Side-chain changes in a minibinder for trans-hexaprenyltranstransferase

The starting design is a 65-residue minibinder that lays two helices and their connecting loop against a helical face of trans-hexaprenyltranstransferase from Thermoanaerobacterium. Every structure and every effect on binding described here is computed, not measured.

Target sequence: MFDKYEFVKEDMKKIDEFILANVKTNSPTIKKAIDDLVLSGGKRIRPLLVIAIARMGEYSEEKIIPIAASIEIMHMATLIHDDIIDDSKMRRGQKSVQSKYGKETAVFTGDFLFSQAFNLIADIISKENLKLIAKGVKAICEGEIEQFDNRYNLDLSIKKYLKRIYRKTALLFAISCESGASQAGLPKEMIRAMRHFGLEIGTAFQIVDDILDYEGVERVVGKPLGSDLLNGIYTLPLIYALKTDRKKVIKGILRKRDLSRRDVNCIIKEVKLSGGIDYAKELALKYVKKAVKYLEVIPDCEQKSLMMDIADDVLKRNH

Starting binder: LIEPDLRGVTNESEFLFLYIDFIEEIFDSDDDNGDNVIDTISDQARYAYAAYDEAVAAAREPARR

Structure prediction before any mutation:
């Protein structure tokens, strides 16, 4: 999609090659699991943002590629662990690591990836930026713990949902953008703007991801609709619906011990009728519009155009 | 608006480290008006950046401390 920018294809290739070459282990099983995940593809939006932003400043491939790769490695580690917690058998249209290699291997592979991500950048980035990245990982863990602890909570508020996605998704986007800006020596005002661009885009990205559980195409999304709902993970479309006149019907279904596929489809229909999907789409649009305003501090350039295209793509995502 | 404790903070990355925590407090307010969160975060950011910039200036001018 972003291949019209000459550097994107080459830099994304360098990031993938860096991961494959530098995440080494004596375990053939862990190596296979990592290689399968890297080669299964992915949007690579976080490392793309690091690269695009850093190229507006003092770009050093020897510094920036490892930083971008390490952020993607941390993201991959969270995906492996989430699939264990959610008992997800499929990821990106392929067997998950835990489904393919077992839960123990998946736990260790995720742990290994976190360790390697920090090891690859420990001597490259500033102490302060390393501490910031570590705080981002801590926030992801806290957001996932809160999501797990609030499973089946029919009283979850919109603000608590937004706090969850701030921790689990938006902060890593913000830290990615800030790291690219600060490590390339951009002015303070641009560093602050890129932090907020990442924050707002990351929030919108997660809202759209949650919308896809209600209206995505299962073949394209790579999982059945209502997977979050079946796991008791209540997201924005449903949280909104539970504040409407539809709440009694929805709660009546959700009190069953086991939800059938028919029950899930009925809830999805009721959420649509409530306006919950439309509300979530409008909120995601507000976040994208706010993000684009933070780009106004950037002089016109190829990287600004790429970041605007990335922001527009968030709203059009089908996976 | 939340007043951050910026004592000893001398660089932007340390400021963000603290900023992350007190932005989270915005989500803990008593009402459930999700529509206002985005503007509240923006207002809080402007306030916090101004407070940080003043703290950094004061730290470099001892007579102002």
């Amino acid at each position: 999609m972003f291949d019209k920018y000459e550097f994107v294809k080459e830099d994304m290739k360098k990031i993938d090659e860096f991961i494959l070459a530098n995440v080494k282990t004596n375990s053939p099983t862990i190596k296979k699991a990592i290689d399968d995940l890297v080669l299964s593809g992915g949007k690579r939006i976080r490392p793309l943002l690091v690269i695009a932003i850093a190229r507006m400043g003092e770009y050093s491939e020897e510094k920036i590629i490892p930083i971008a790769a390490s952020i993607e490695i941390m993201h991959m580690a969270t995906l492996i662990h989430d699939d264990i917690i959610d008992d997800s058998k499929m990821r990106r249209g392929q067997k998950s690591v835990q489904s393919k290699y077992g839960k123990e291997t998946a736990v260790f592979t995720g742990d290994f990836l976190f360790s390697q991500a920090f090891n690859l950048i420990a001597d490259i980035i500033s102490k302060e930026n390393l501490k910031l990245i570590a705080k981002g990982v801590k926030a992801i863990c806290e957001g996932e713990i809160e999501q797990f602890d609030n499973r089946y909570n029919l009283d979850l508020s919109i603000k608590k949902y937004l706090k969850r996605i701030y921790r689990k998704t938006a902060l890593l986007f913000a830290i990615s953008c800030e790291s690219g800006a600060s490590q390339a020596g951009l002015p303070k005002e641009m560093i602050r703007a890129m932090r907020h661009f990442g924050l707002e885009i990351g929030t919108a990205f997660q809202i759209v991801d949650d919308i896809l559980d209600y209206e995505g195409v299962e073949r394209v999304v790579g999982k059945p609709l209502g997977s979050d709902l079946l796991n008791g993970i209540y997201t924005l479309p449903l949280i909104y619906a539970l504040k409407t006149d539809r709440k009694k019907v929805i709660k009546g279904i959700l009190r069953k011990r086991d939800l059938s596929r028919r029950d899930v489809n009925c809830i999805i229909k009721e959420v649509k009728l409530s306006g919950g999907i439309d509300y979530a789409k409008e909120l995601a649009l507000k976040y994208v519009k706010k993000a684009v305003k933070y780009l106004e501090v950037i002089p016109d350039c190829e990287q600004k155009s790429l970041m605007m295209d990335i922001a527009d793509d968030v709203l059009k995502r089908n996976h | 608006l939340i007043e951050p404790d910026l004592r000893g903070v001398t660089n932007e990355s340390e400021f963000l480290f603290l900023y992350i925590d007190f932005i989270e407090e915005i989500f803990d307010s008593d009402d459930d008006n999700g529509d206002n969160v985005i503007d509240t975060i923006s207002d809080q950011a402007r306030y916090a950046y101004a407070a940080y910039d003043e703290a950094v200036a004061a730290a470099r001018e001892p007579a102002r401390r």

The binder's first helix sets Leu16, Phe17, Ile20, Ile23 and Phe27 against the target, while nearby acidic side chains pair with target lysines and arginines. The loop meets target Lys159, and the second helix places Ile38 by target Tyr287 and Tyr49 by target His196. Throughout, residues numbered above 65 belong to the target and the rest to the binder.

Can I make L16F without worrying about losing binding?

Prediction: Yes, binding should improve. Leu16, in the first helix, rests against target Glu178 and Arg195. Phenylalanine keeps both contacts and also reaches Leu132 and Ala174, so the larger ring probably fills a partly hydrophobic space that leucine leaves open. Although Tyr19 loses its hydrogen bond to His196, this mutant becomes the best design so far.

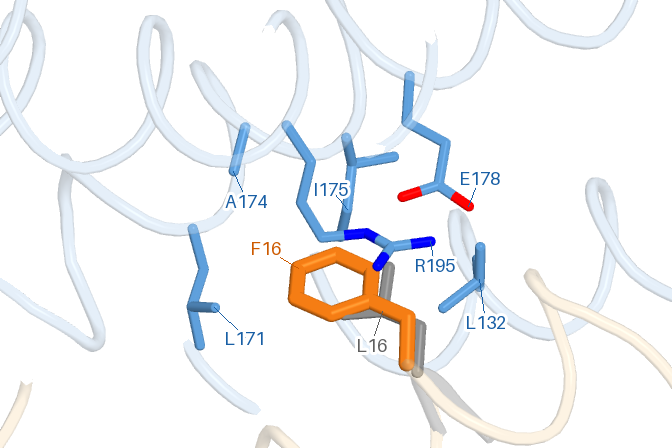
L16F near target Leu132, Ala174, Glu178 and Arg195, with the old side chain gray, the new one orange and target residues blue. Only one of the repeated predictions is pictured each time, with dashes for its possible hydrogen bonds; the text goes by what most predictions agree on, which may be fewer bonds.

Does the N11F and F15W mutant gain or lose affinity compared with the best design so far?

Prediction: It loses affinity in the model. Asn11 only grazes target Glu128, as Phe15 does Arg195, and neither replacement finds a lasting partner. Nearby, Glu12 loses contact with Lys188 and Phe16 with Ala174, suggesting that the added bulk unsettles its neighbors. Neither change is kept.

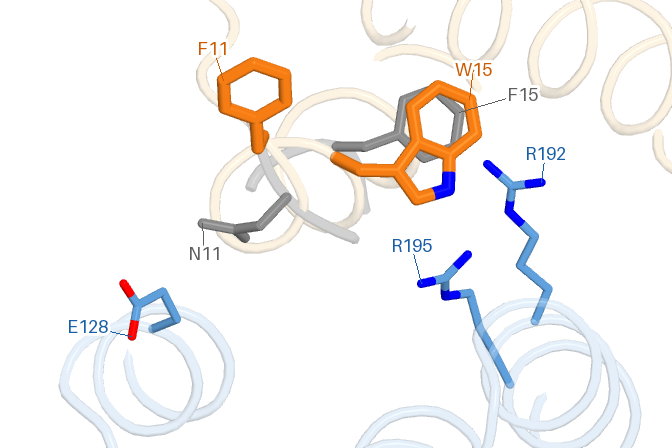
N11F and F15W with target Glu128, Arg192 and Arg195.

Do D21W and I38E together tighten or loosen the modelled complex?

Prediction: They loosen it greatly. Asp21 forms a salt bridge with target Lys135, whereas tryptophan makes no consistent contact. Ile38 lies against Lys286, Tyr287 and Lys290, but glutamate retains only Tyr287 and pairs with neither lysine. Either loss could be responsible, and both changes are dropped.

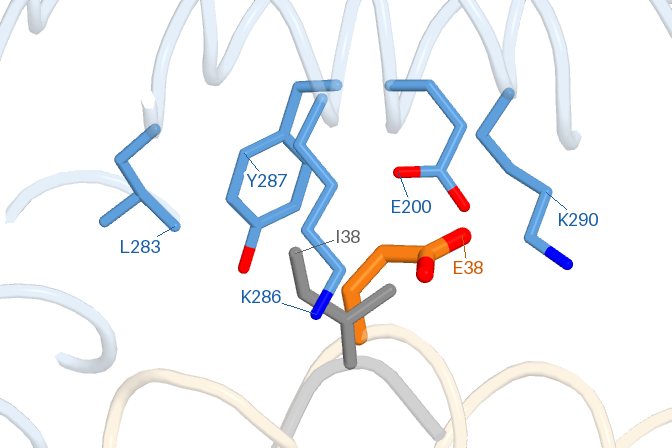
I38E beside target Lys286, Tyr287 and Lys290.

Does the F15H and F16L mutant bind more tightly than the best design so far?

Prediction: No, computed binding is far weaker, and the binder cannot be placed reliably. Returning to Leu16 removes the ring that reaches target Leu132 and Ala174. The starting design also has Leu16 and does form a modelled interface, so His15 probably adds harm of its own. Both phenylalanines stay.

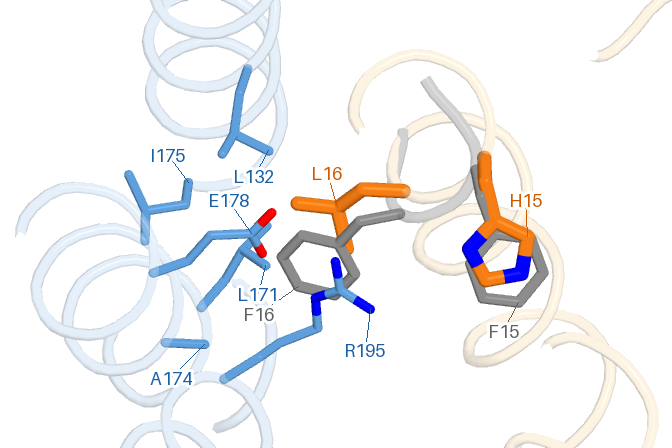
F16L and F15H with target Leu132, Ala174, Glu178 and Arg195.

Can I combine I20F and Y49K without losing binding?

Prediction: No, binding likely drops sharply, with no dependable bound structure. Ile20 fits among target Lys135, Tyr166 and Leu171, where a ring may be too large. Tyr49 hydrogen-bonds to Arg195 and His196 and leans on Arg192, so lysine would bring positive charge to an already basic patch. These possible causes cannot be separated, and the pair is set aside.

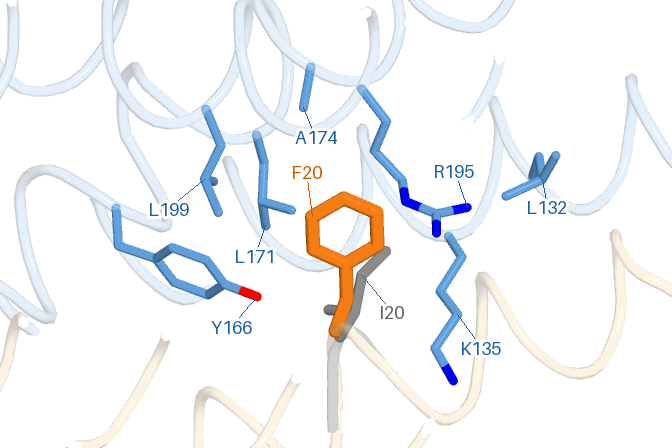
I20F among target Lys135, Tyr166 and Leu171.

Does E24D gain or lose affinity for the target?

Prediction: It loses a great deal of predicted affinity. Glu24, in the first helix, lies along target Lys163 and Tyr166 and forms a salt bridge with Arg167. Aspartate has the same charge but one methylene fewer, so it may be unable to serve all these partners, though the mutant's placement is too uncertain to tell. Glu24 stays.

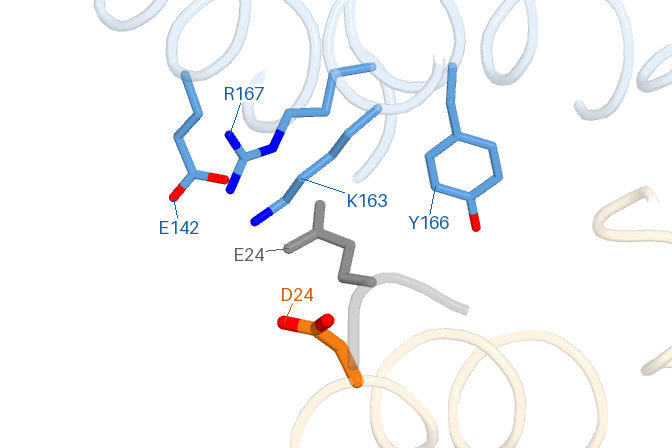
E24D laid onto the earlier design's pose, near target Lys163, Tyr166 and Arg167.

In the model, do E12Y and I20L tighten or loosen the complex?

Prediction: They loosen it. Tyr12 hydrogen-bonds to target Glu178 and Arg195 but gives up glutamate's salt bridges to Arg192 and Arg195. Leu20 still touches Lys135 but loses the contacts isoleucine makes with Tyr166 and Leu171. Poorer charge pairing and poorer shape fit may both contribute, and neither change goes forward.

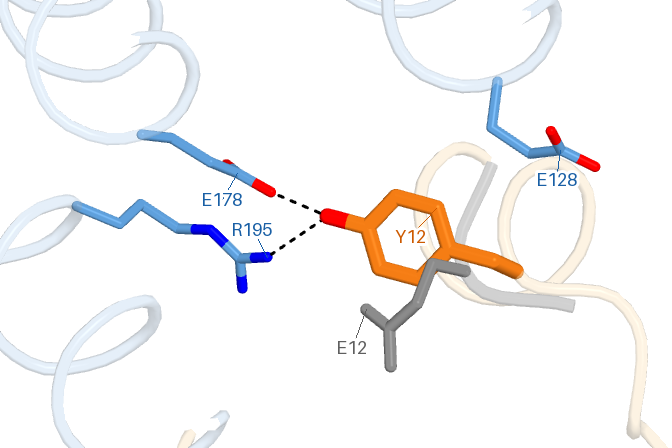
E12Y near target Glu128, Glu178 and Arg195, with the old binder laid onto the new pose.

Does a mutant with E24D and I26V bind more tightly than the best design so far?

Prediction: No, binding is expected to be weaker. Asp24 keeps the salt bridge to target Arg167 but no longer lies against Lys163 and Tyr166, supporting the idea that glutamate's length matters. Position 26 only brushes Lys159 with either side chain, so its contacts do not explain why this pair fares less badly than E24D alone. The pair is discarded.

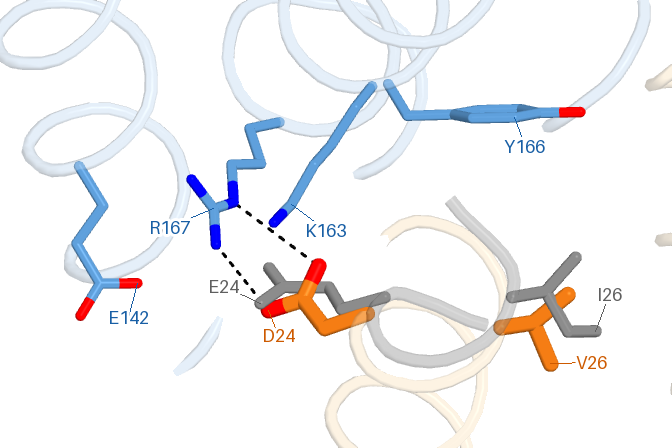
E24D and I26V with target Glu142, Lys163, Tyr166 and Arg167.

Can I introduce S29W and expect to keep binding?

Prediction: No, binding likely falls steeply, and no trustworthy arrangement of the complex emerges. Ser29, in the connecting loop, hydrogen-bonds to target Lys159 through both side chain and backbone. Tryptophan removes the hydroxyl and may be too bulky for the loop to keep its shape. Ser29 stays.

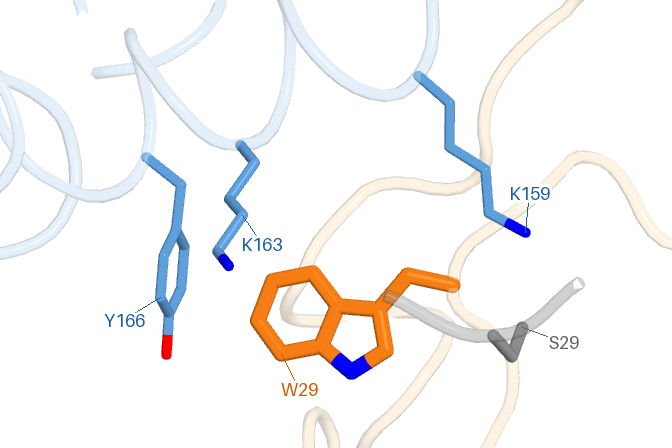
S29W laid onto the earlier design's pose, near target Lys159, Lys163 and Tyr166.

Is affinity gained or lost with F27D?

Prediction: It is lost by a wide margin, and the model finds no convincing position for the binder. Phe27, late in the first helix, covers target Leu162, Lys163 and Tyr166. A short, charged aspartate is probably a poor substitute against their nonpolar surfaces. Phe27 is retained.

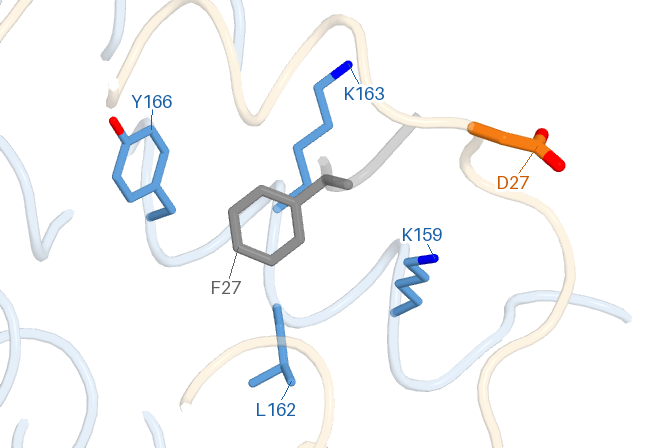
F27D laid onto the earlier design's pose, beside target Leu162, Lys163 and Tyr166.

Do F17L and F22I tighten or loosen the modelled complex?

Prediction: They tighten it. Leu17 touches target Lys131, Leu132 and Lys135 just as phenylalanine does, and position 22 has no regular target contact either way. Elsewhere, Phe16 now reaches Leu171 and Ile175, and Glu24 trades packing against Lys163 for a salt bridge. The first helix may be seating better, though neither change can be credited alone. Both join the best design so far.

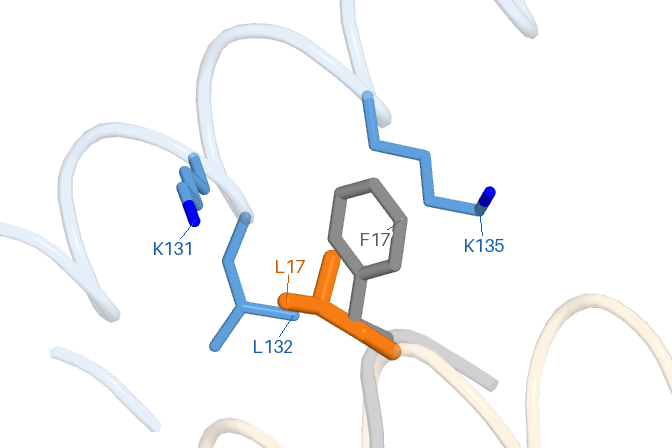
F17L beside target Lys131, Leu132 and Lys135.

Does the F15L and G34V mutant bind more tightly than the best design so far?

Prediction: Yes, it is predicted to bind much more tightly. Gly34, early in the second helix, hardly reaches the target, whereas valine rests on Ile158. Position 15 stays peripheral, skimming Arg192 instead of Arg195, and the backbones of Phe27 and Asp31 gain hydrogen bonds to Lys159. New hydrophobic contact and a less flexible backbone at position 34 are plausible reasons, but Leu15 may also contribute. Both changes are carried forward.

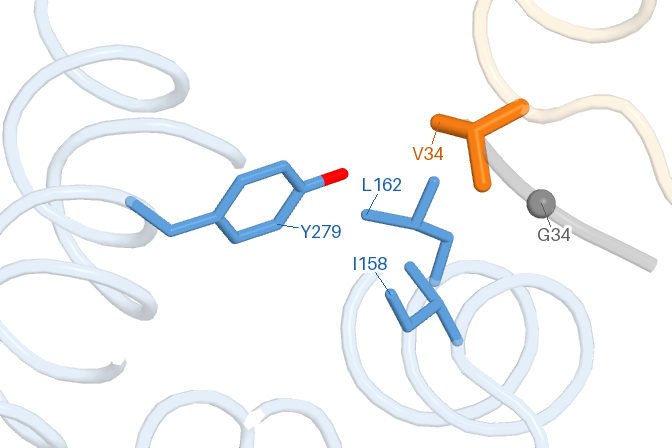
G34V near target Ile158, Leu162 and Tyr279.

Can I make Y49D without giving up binding?

Prediction: No, binding likely drops. Aspartate forms a salt bridge with target Arg192, but it loses tyrosine's hydrogen bonds to Arg195 and His196 and its packing against the histidine. The added charge pair seems to be worth less than the reach of the ring and hydroxyl. Tyr49 stays.

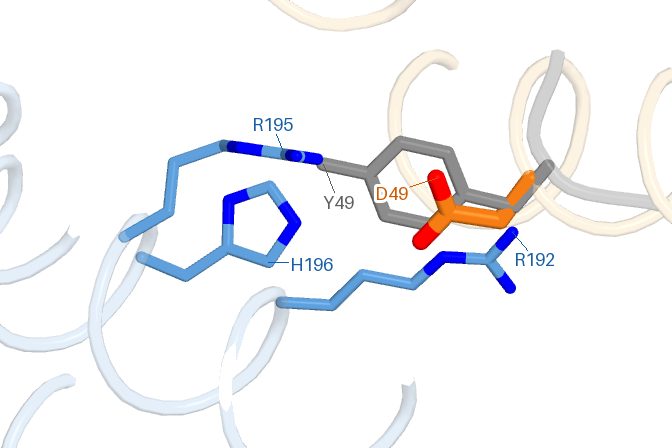
Y49D with target Arg192, Arg195 and His196.

Does Y19W gain or lose affinity compared with the best design so far?

Prediction: Neither; computed affinity is about the same. Tyr19, in the first helix, touches target His196, and tryptophan extends that contact to Arg195 and Leu199. The contacts do not explain why the wider footprint brings no benefit, and the change is not adopted.

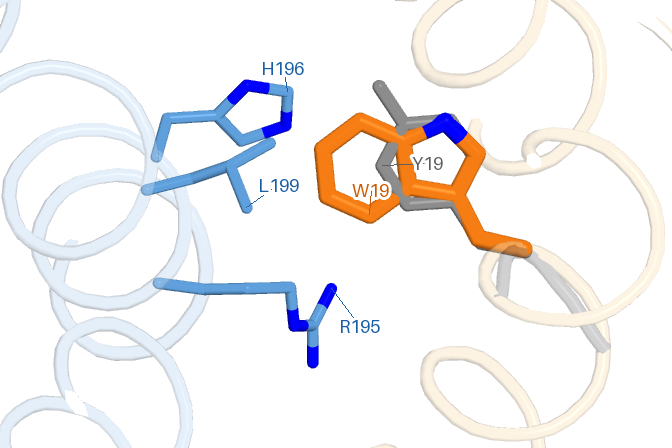
Y19W beside target Arg195, His196 and Leu199.

In the model, does Y49D paired with A58E tighten or loosen the complex?

Prediction: It loosens the complex. Asp49 again pairs with target Arg192 at the expense of Arg195 and His196. Position 58, farther along the second helix, makes no sustained target contact as alanine or glutamate. Since Y49D alone fares similarly, it probably accounts for the loss. Neither change is kept.

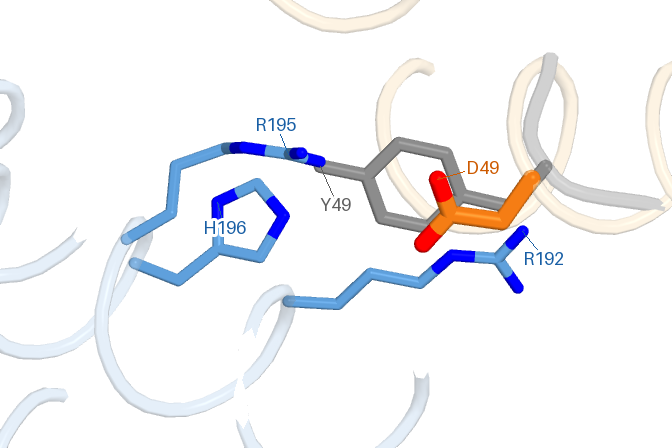
Y49D in the double mutant, near target Arg192, Arg195 and His196.

Does the D28Y and D35F mutant bind more tightly than the best design so far?

Prediction: No, modelled binding is far weaker. Tyr28 touches and hydrogen-bonds to target Lys163, and Phe35 lies against Leu283 and Lys286, but the aspartates' salt bridges to those lysines are gone. Asp32 also loses its bridge to Lys159. This lysine-rich region appears to prefer negative charge to added rings, although the cost of each change is unknown. Both aspartates stay.

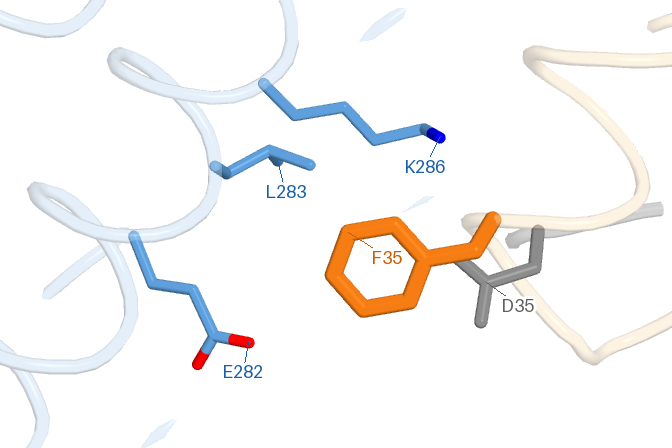
D35F beside target Glu282, Leu283 and Lys286.

The best design overall carries F15L, L16F, F17L, F22I and G34V, and is predicted to bind far better than the start.

Final binder: LIEPDLRGVTNESELFLLYIDIIEEIFDSDDDNVDNVIDTISDQARYAYAAYDEAVAAAREPARR

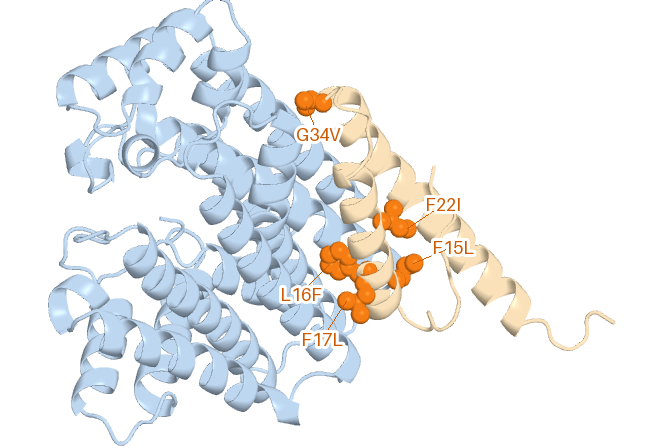
The whole final complex, with the target pale blue, the binder pale orange and side chains that differ from the start as orange spheres.

Against this target, the predictions favor a fitted hydrophobic strip bordered by acidic residues. The clearest individual preferences are for Phe16 beside target Leu132 and Ala174, Phe27 over Leu162 and Tyr166, the full length of Glu24 by Lys163 and Arg167, a small Ser29 near Lys159, and Tyr49 reaching Arg195 and His196.

Paired changes give less certain support to isoleucine at binder positions 20 and 38, valine at 34, and aliphatic side chains at 15, 17 and 22. They also suggest keeping Glu12, Asp21, Asp28 and Asp35 opposite the target's arginines and lysines. The predictions argue against putting charge into the hydrophobic contacts, trading salt bridges for aromatic rings, or crowding the loop with a large side chain.